User: The target is Brain chitinase and chia, from Eumetazoa.

Target sequence: MKSFLRSVILLVTTVLMSNVSARNWREGDGGLVRWDFDCNFNRHDIQFMPSLPEQCGGVCIANRRCTHFTHSGGTCALKRNTGSSFREDSLSGHTCGFVLNRSGQPLP

Starting antibody Fv, with heavy (HC) and light (LC) chains each numbered sequentially: VH: EVQLVESGGGLVQPGGSLRLSCAASGFTFDDYVMNWVRQAPGKGLEWVSYIHVSTGNTYYADSVKGRFTISRDNAKNSLYLQMNSLRAEDTAVYYCARLIFQSDDDGSEEYKAYWGQGTLVTVSS VL: DIVMTQSPLSLPVTPGEPASISCRSSQSLLFDDDVTLLDWYLQKPGQSPQLLIYLGSNRASGVPDRFSGSGSGTDFTLKISRVEAEDVGVYYCMQYKQSITFGQGTRLEIK

Co-folded model of the target and the binder:
């Protein structure tokens, strides 16, 4: 009986944590950026430039209008959404991320 | 009004060095990616290098990689191209340019590209 | 490396007639199947290049309505509906999806 209750508590806790954070974001750019592989933010583009994937977060930081970014195919797409949230998709070959403490956070 | 003014071109022997400068005015220089583009006499445009809005993030064409160094001084609104180990095929007019698309804060698209008048570099014995 | 190929390289046109310039890329210039990372420039005789079309189809400020850009993926077209004497020069397409590359140029001349 205790083993079953512990299993139920662990399952509920795991499901709740999964629902709050659907993606394990990685830290980047001195802790100012959260990013991941195989991810894409659609629309809200404010700037496009060629870059290496690892440079895109720093470029976003340097542009104060930039809230989030996607990198694909040698291109850094900087984005601005000042709303309360934005949603990423899983997409192979793309890297995406956002700058902490700017408007908008990815949905859990 | 936006102005880009190149200087530092001239005649140099093969294997020599030359430093180009571009003075920028009429816009917030710190906010823009800046480019060097060259054009050999009678030929088409060839992109050379660009530098991001902050120092340290640079890109180069394969033809100049390892020989040319782009840099910027945001306090002086200036862009530079250090050219080393020059070859005859580097002979060209060198343009300073602001090329890459950028929209403003309200989402309106006000894309304008600007080029300087160019400075001639001649590499000849 | 993305190679940009223009055709024709030389384009003589009678004033008042249409002109069409083709640009082809070795790889798709679409970002996220939506945004075309291709610009068109005109270099008039003795001048620095000037922007005509950005992001595939948008006319730059001050560019006459007779200029239009179209295409998708790897094939792009600049059209001039009625060529005027002031349109003489060399037209370049430019990609910036991976590094930056220009086409070879198309020289437009009045017959």
């Amino acid at each position: 009986m205790k083993s079953f209750l512990r299993s139920v508590i662990l399952l509920v806790t795991t499901v709740l944590m999964s629902n709050v954070s659907a993606r394990n974001w990685r830290e980047g750019d001195g802790g100012l950026v959260r990013w991941d592989f195989d991810c894409n933010f659609n629309r809200h583009d404010i700037q496009f430039m060629p870059s290496l994937p690892e440079q895109c977060g720093g470029v976003c930081i340097a542009n104060r209008r930039c809230t989030h970014f996607t990198h694909s195919g040698g291109t850094c797409a900087l984005k601005r959404n000042t709303g309360s949230s934005f949603r990423e998709d899983s997409l192979s070959g793309h890297t995406c991320g956002f700058v902490l403490n700017r408007s908008g956070q990815p949905l859990p | 009004e936006v102005q880009l003014v190149e200087s530092g071109g001239g005649l140099v022997q093969p294997g020599g060095s030359l430093r180009l400068s571009c003075a920028a005015s009429g816009f917030t220089f710190d906010d823009y990616v800046m480019n060097w583009v060259r054009q050999a006499p009678g030929k088409g445009l060839e992109w050379v290098s660009y530098i991001h809005v902050s120092t340290g993030n640079t890109y180069y064409a394969d033809s100049v990689k390892g020989r040319f160094t782009i840099s910027r001084d945001n306090a002086k609104n200036s862009l530079y191209l250090q050219m080393n180990s020059l070859r005859a095929e580097d002979t060209a007019v060198y343009y300073c340019a602001r090329l890459i698309f950028q929209s403003d804060d309200d989402g309106s698209e006000e894309y304008k590209a600007y080029w300087g008048q160019g400075t001639l570099v001649t590499v000849s014995s | 490396d993305i190679v940009m190929t223009q055709s024709p390289l030389s384009l003589p046109v009678t004033p008042g007639e249409p002109a069409s310039i083709s640009c082809r890329s070795s790889q798709s210039l679409l970002f996220d199947d939506d945004v075309t990372l291709l610009d068109w420039y005109l270099q008039k005789p003795g001048q620095s290049p000037q922007l005509l079309i950005y992001l595939g189809s948008n006319r730059a400020s001050g560019v006459p309505d007779r200029f239009s850009g179209s295409g998708s993926g790897t094939d792009f077209t600049l059209k001039i509906s009625r060529v005027e004497a002031e349109d003489v020069g060399v037209y370049y397409c430019m990609q910036y999806k991976q590094s930056i590359t220009f086409g070879q140029g198309t020289r437009l001349e009045i017959k």

Expert: All structures and binding outcomes here are computed predictions, not experimental measurements.

User: What does the first candidate, HC Y59F + LC L37F, do?

Expert: HC Y59 rests against target P50, S51 and L52, hydrogen bonding to the backbone of the latter two, while LC L37 touches target F48 and T75. Computed binding drops sharply, so the starting sequence remains the working design. No reliable pose emerges. A lost hydroxyl or added bulk could be responsible, but this pair cannot separate them.

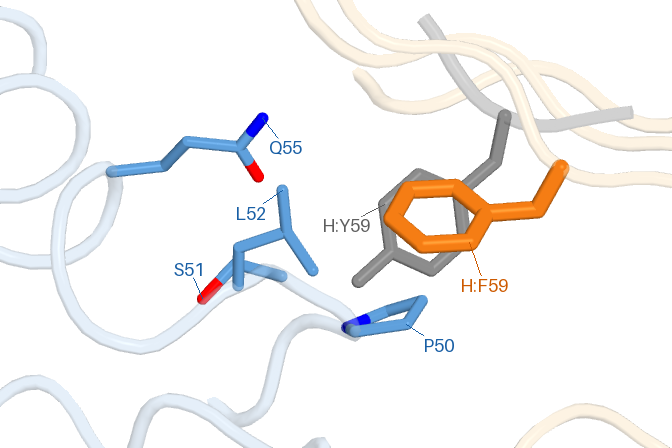
HC Y59F near target P50, S51, L52 and Q55, with the old side chain gray, the new one orange and target residues blue. Here and below, any dashes link polar atoms that lie close in one sampled model; the text follows the consensus of the predictions, so the two can differ.

User: What about LC K97Y + LC Q98D?

Expert: LC K97 hydrogen bonds through its backbone to target T75, and LC Q98 only grazes target G73. Computed binding goes up, and this becomes the working design. LC Y97 keeps the T75 bond, lies against target S72 and G73, hydrogen bonds to S72 and pairs backbones with target G74, which LC D98 also touches. A closer fit around this glycine-rich turn probably helps, though neither change can be credited alone.

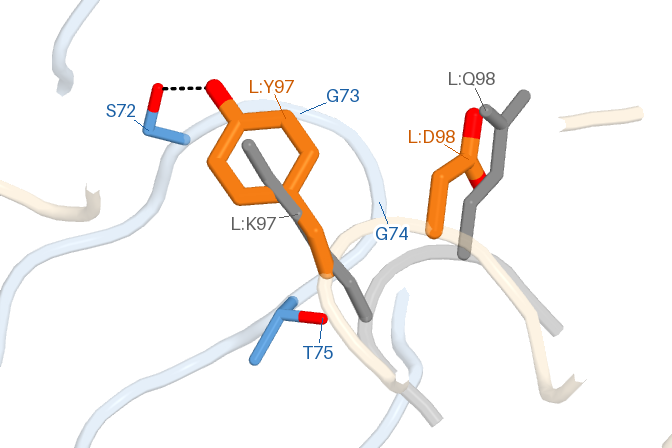
LC K97Y + LC Q98D beside target S72, G73, G74 and T75.

User: How does HC F101M + LC F31Y fare?

Expert: HC F101 touches target I46 and F48 and shares a backbone hydrogen bond with F48. LC F31 spans target F48, T70, H71, S72, T75 and A77. The pair sends computed binding down and is dropped. HC M101 has just a backbone bond to target Q47, and LC Y31 retains only F48 and A77. Both sites lose packing, so either could account for the decline.

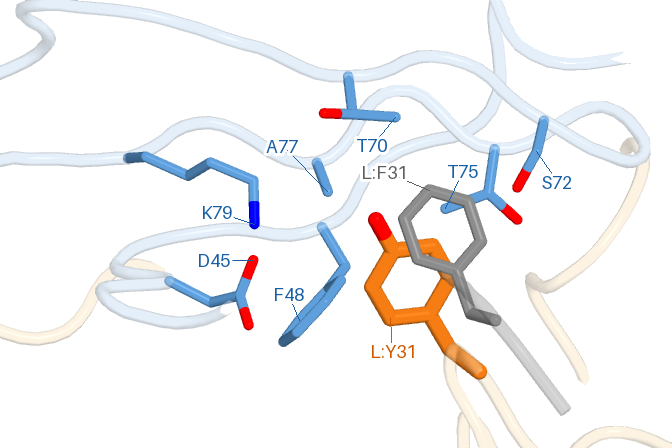
LC F31Y among target F48, T70, S72, T75 and A77.

User: And LC Y97S?

Expert: LC Y97 engages the target turn from S72 to T75. Computed binding goes far down, so tyrosine stays. Serine preserves only the backbone bond to T75. A hydroxyl alone seems insufficient: the ring probably supplies the reach and surface needed to cover the turn.

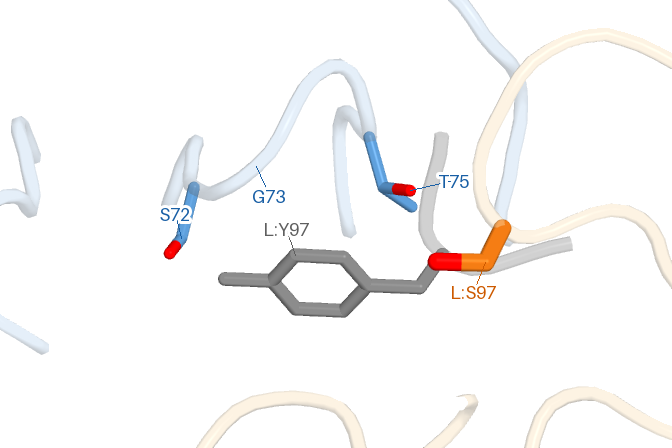
LC Y97S with target S72, G73 and T75.

User: What happens with HC Y50W?

Expert: HC Y50 sits against target M49 and P50. Computed binding is about level, and the working design keeps tyrosine. Tryptophan also reaches target F48, while HC I100 loses its contact with P50, among other shifts. The larger ring appears to redistribute contacts without a net benefit.

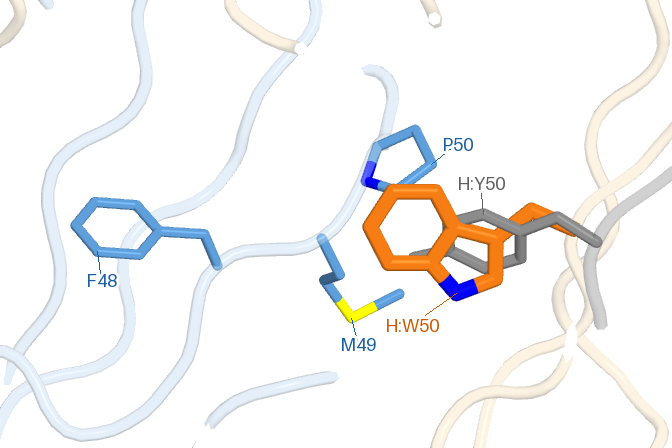
HC Y50W next to target F48, M49 and P50.

User: What comes of HC S103Y?

Expert: HC S103 hydrogen bonds to target I46 and R65 through both its backbone and its side chain. Computed binding falls, and the change is set aside. Tyrosine keeps the backbone pairing with I46 and leans on that residue, but the other bonds disappear. The added packing may not repay the loss of short-range polar contacts.

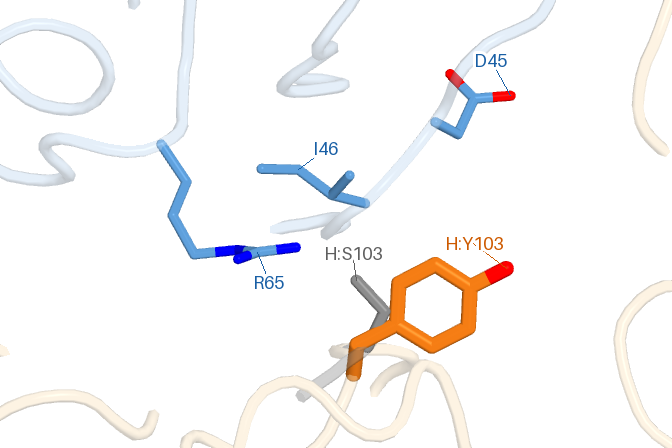
HC S103Y near target D45, I46 and R65.

User: What does LC L37F do by itself?

Expert: LC L37 contacts target F48 and T75. Computed binding plunges, so leucine is retained. There is no trustworthy pose to inspect, but a rigid ring may crowd a space that suits leucine. This change could be enough to explain the first candidate, leaving the effect of HC Y59F unknown.

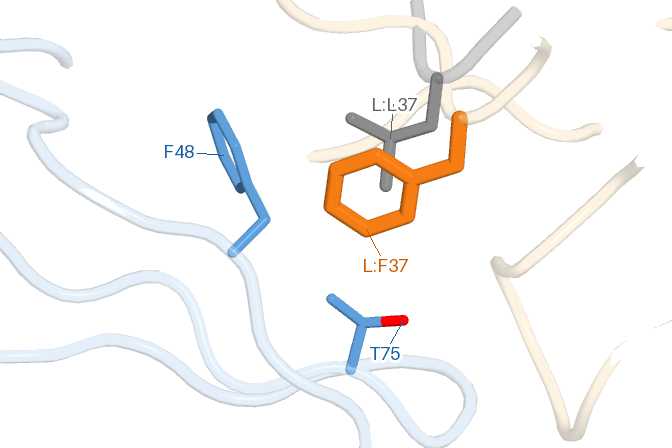
LC L37F beside target F48 and T75.

User: How about LC F31L?

Expert: LC F31 covers target F48 and the neighboring surface of T70, H71, S72, T75 and A77. With leucine, computed binding goes down, and phenylalanine stays. LC L31 packs against F48 alone, although its backbone bonds to target H94. Since tyrosine also covers less in the earlier pair, this patch seems to suit a flat ring without a hydroxyl.

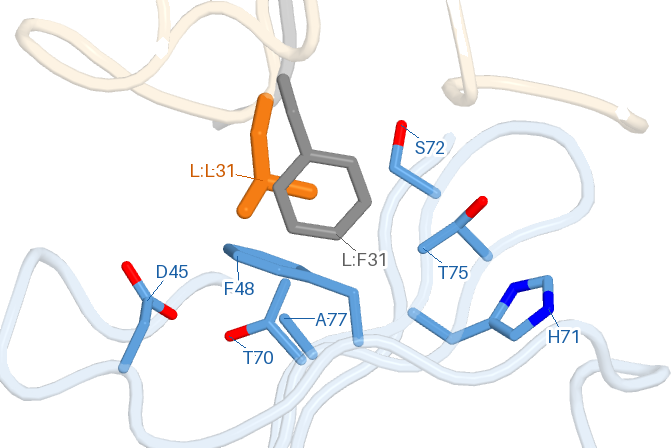
LC F31L among target F48, T70, H71, S72, T75 and A77.

User: What is the effect of HC I100F?

Expert: HC I100 touches target F48 and P50. Computed binding rises, and the change joins the working design. HC F100 lies against target M49 and P50, and LC Y96 now reaches P50 too. Aromatic rings often pair well with proline and methionine, which may explain the gain, though several other contacts also shift.

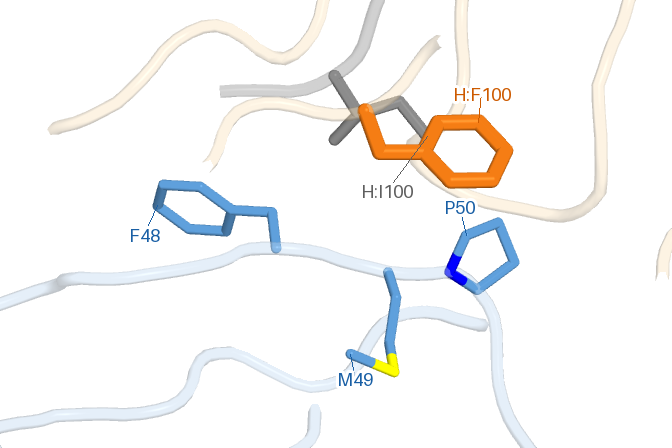
HC I100F with target F48, M49 and P50.

User: And LC L30E?

Expert: LC L30 makes no consistent contact with the target. Computed binding goes up, so glutamate is carried forward. It has no lasting target contact either. Nearby, LC F31 gains a backbone bond to target H94, and LC D34 no longer sits close to the like charge of target D45, while LC D32 loses a bond to target N40. The loop may settle more favorably, but direct contacts do not explain the result.

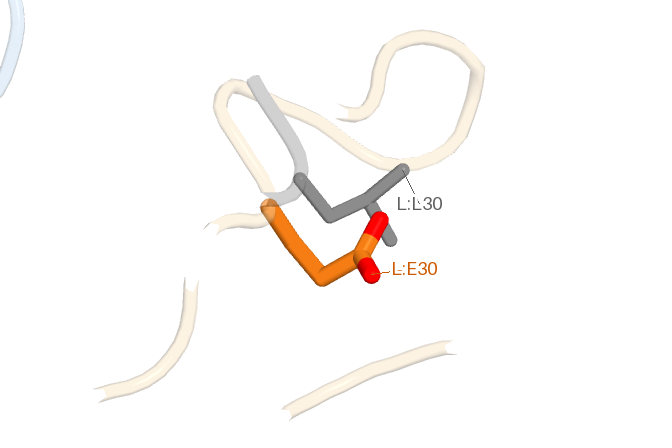
LC L30E, with no target residue close enough to be drawn.

User: What does LC D34G do?

Expert: LC D34 forms a salt bridge with target R43. The change lowers computed binding and is not kept. Glycine has no persistent contact with the target. Losing the charge pair is the likely cause, and extra loop flexibility may add to it.

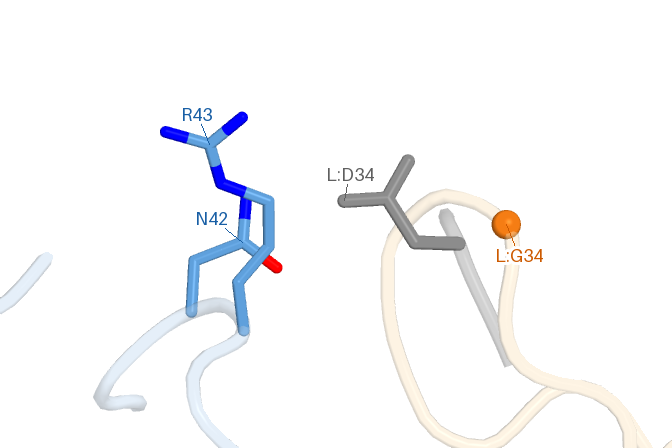
LC D34G near target N42 and R43.

User: How does HC Q102L turn out?

Expert: HC Q102 lies against target Q47 and hydrogen bonds to it. Computed binding declines, leaving glutamine in place. Leucine still touches Q47, but its side chain cannot hydrogen bond, which suggests that the polar amide matters beyond filling space.

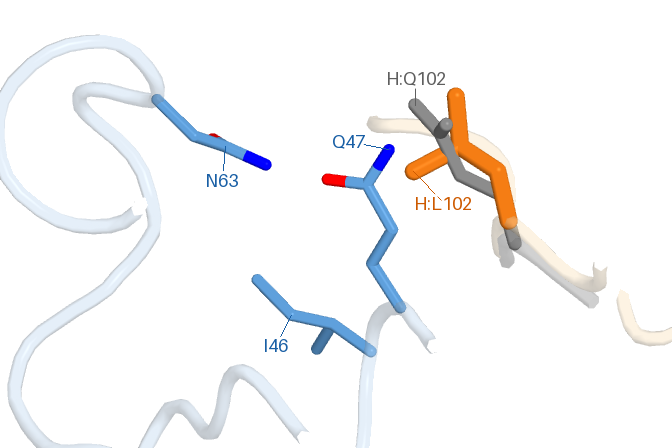
HC Q102L beside target I46, Q47 and N63.

User: What about HC V33L + HC F101Q?

Expert: HC V33 touches target M49, while HC F101 contacts target I46 and F48 and pairs with the F48 backbone. Computed binding goes down steeply, and neither change is adopted. HC L33 merely brushes target M49 and P50, HC Q101 has only a backbone bond to target Q47, and HC Q102 loses its own bond there. Weaker hydrophobic packing is a plausible reason, but the share of each change is unclear.

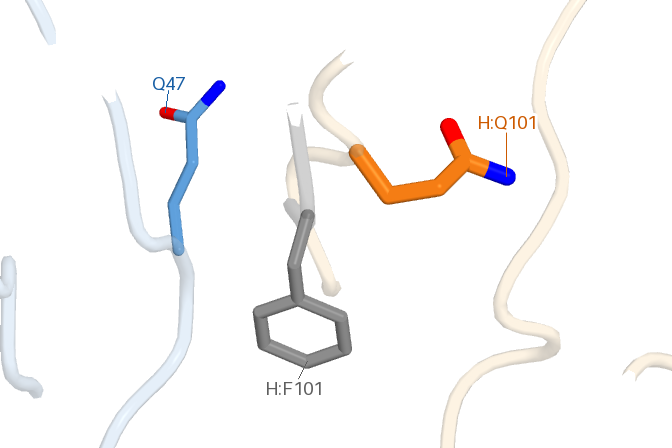
HC F101Q near target Q47, with the old binder laid onto the new pose.

User: And HC F101L alone?

Expert: HC F101 again starts out against target I46 and F48, with its backbone bond to F48. A large fall in computed binding follows, so phenylalanine remains. Leucine scarcely reaches target Q47 and F48, and LC F31 also loses touch with F48. Hydrophobicity alone appears inadequate. Methionine, glutamine and leucine all lack the F48 backbone bond, so the ring probably holds this loop in register with the target strand.

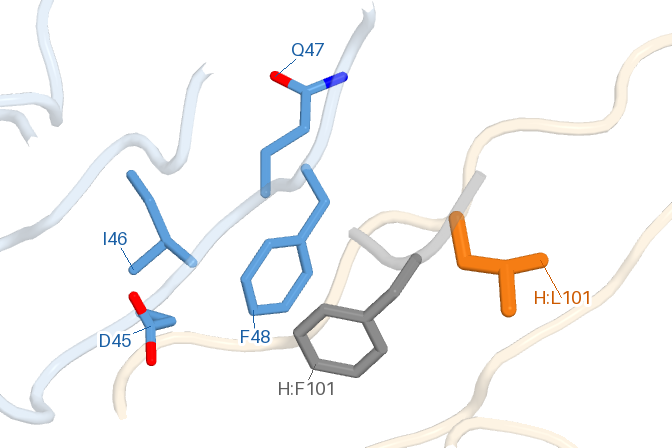
HC F101L with target D45, I46, Q47 and F48.

User: What happens with HC D31H + HC S103M?

Expert: HC D31 grazes target Q47, and in the current working design HC S103 only pairs backbones with target I46. Computed binding hardly moves, and the working design stands. HC H31 has no regular target contact, while HC M103 keeps the backbone bond and adds packing against I46. Flexible methionine may be easier to accommodate than tyrosine, but the second change and the different background blur that comparison.

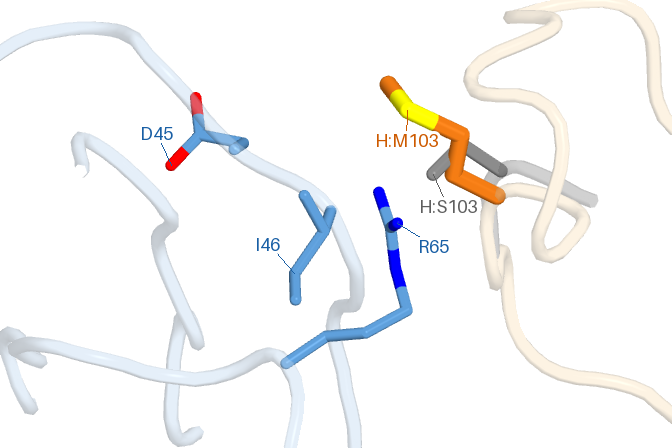
HC S103M next to target D45, I46 and R65.

User: How does HC H52R + LC Y97Q fare?

Expert: HC H52 hydrogen bonds to the backbone of target P50 and touches target S51, and LC Y97 engages target S72 through T75. Computed binding goes down, so both changes are discarded. HC R52 instead rests on target M49 and V59. LC Q97 keeps its backbone bonds to target G74 and T75 but loses S72 and G73. That fits a need for the tyrosine ring, although the arginine may contribute.

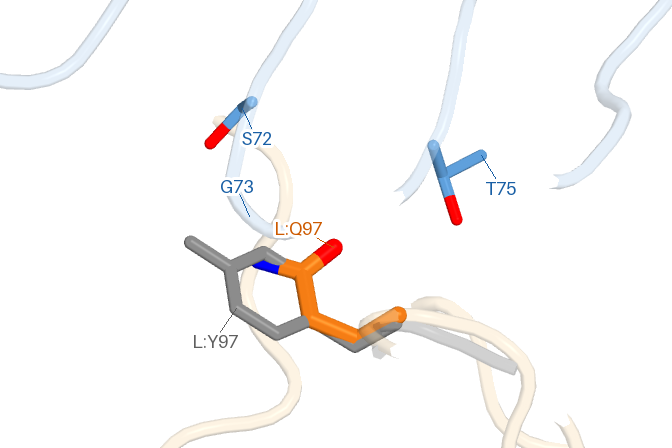
LC Y97Q beside target S72, G73 and T75.

User: Which design is best overall?

Expert: It is the working design carrying HC I100F + LC L30E + LC K97Y + LC Q98D. Its computed binding is far above that of the start, and its interface is predicted with confidence.

Final sequence: VH: EVQLVESGGGLVQPGGSLRLSCAASGFTFDDYVMNWVRQAPGKGLEWVSYIHVSTGNTYYADSVKGRFTISRDNAKNSLYLQMNSLRAEDTAVYYCARLFFQSDDDGSEEYKAYWGQGTLVTVSS VL: DIVMTQSPLSLPVTPGEPASISCRSSQSLEFDDDVTLLDWYLQKPGQSPQLLIYLGSNRASGVPDRFSGSGSGTDFTLKISRVEAEDVGVYYCMQYYDSITFGQGTRLEIK

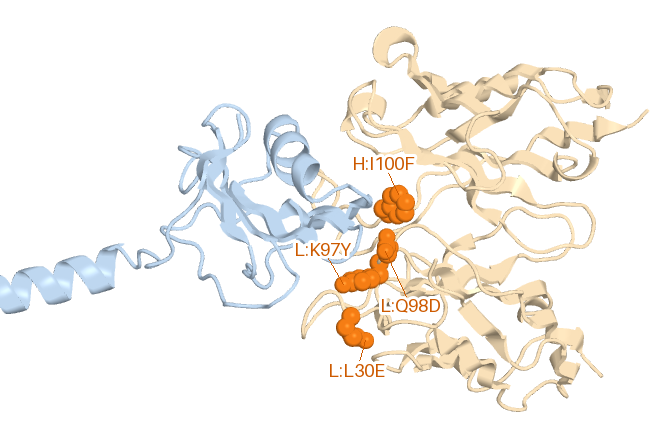
The whole final complex, with the target pale blue, the binder pale orange and side chains that differ from the start as orange spheres.

User: What does this target want from a binder?

Expert: The predictions favor a closely fitted hydrophobic surround for target F48, with phenylalanine at HC 101 and LC 31 and leucine at LC 37. They also favor rings on either side: phenylalanine at HC 100 against target P50, and tyrosine at LC 97 across the target turn from S72 to T75. LC D98 accompanies that tyrosine, but its own contribution is untested.

Around this core, they favor matched polar partners: glutamine at HC 102 for target Q47 and aspartate at LC 34 for target R43. Serine suffices at HC 103, where the backbone pairs with target I46, and glutamate at LC 30 seems to help indirectly.

They argue against replacing the rings at HC 101, LC 31 or LC 97 with nonaromatic side chains, putting a ring at LC 37 or HC 103, and removing those polar partners. Extra bulk alone, as at HC 50, brings no predicted gain.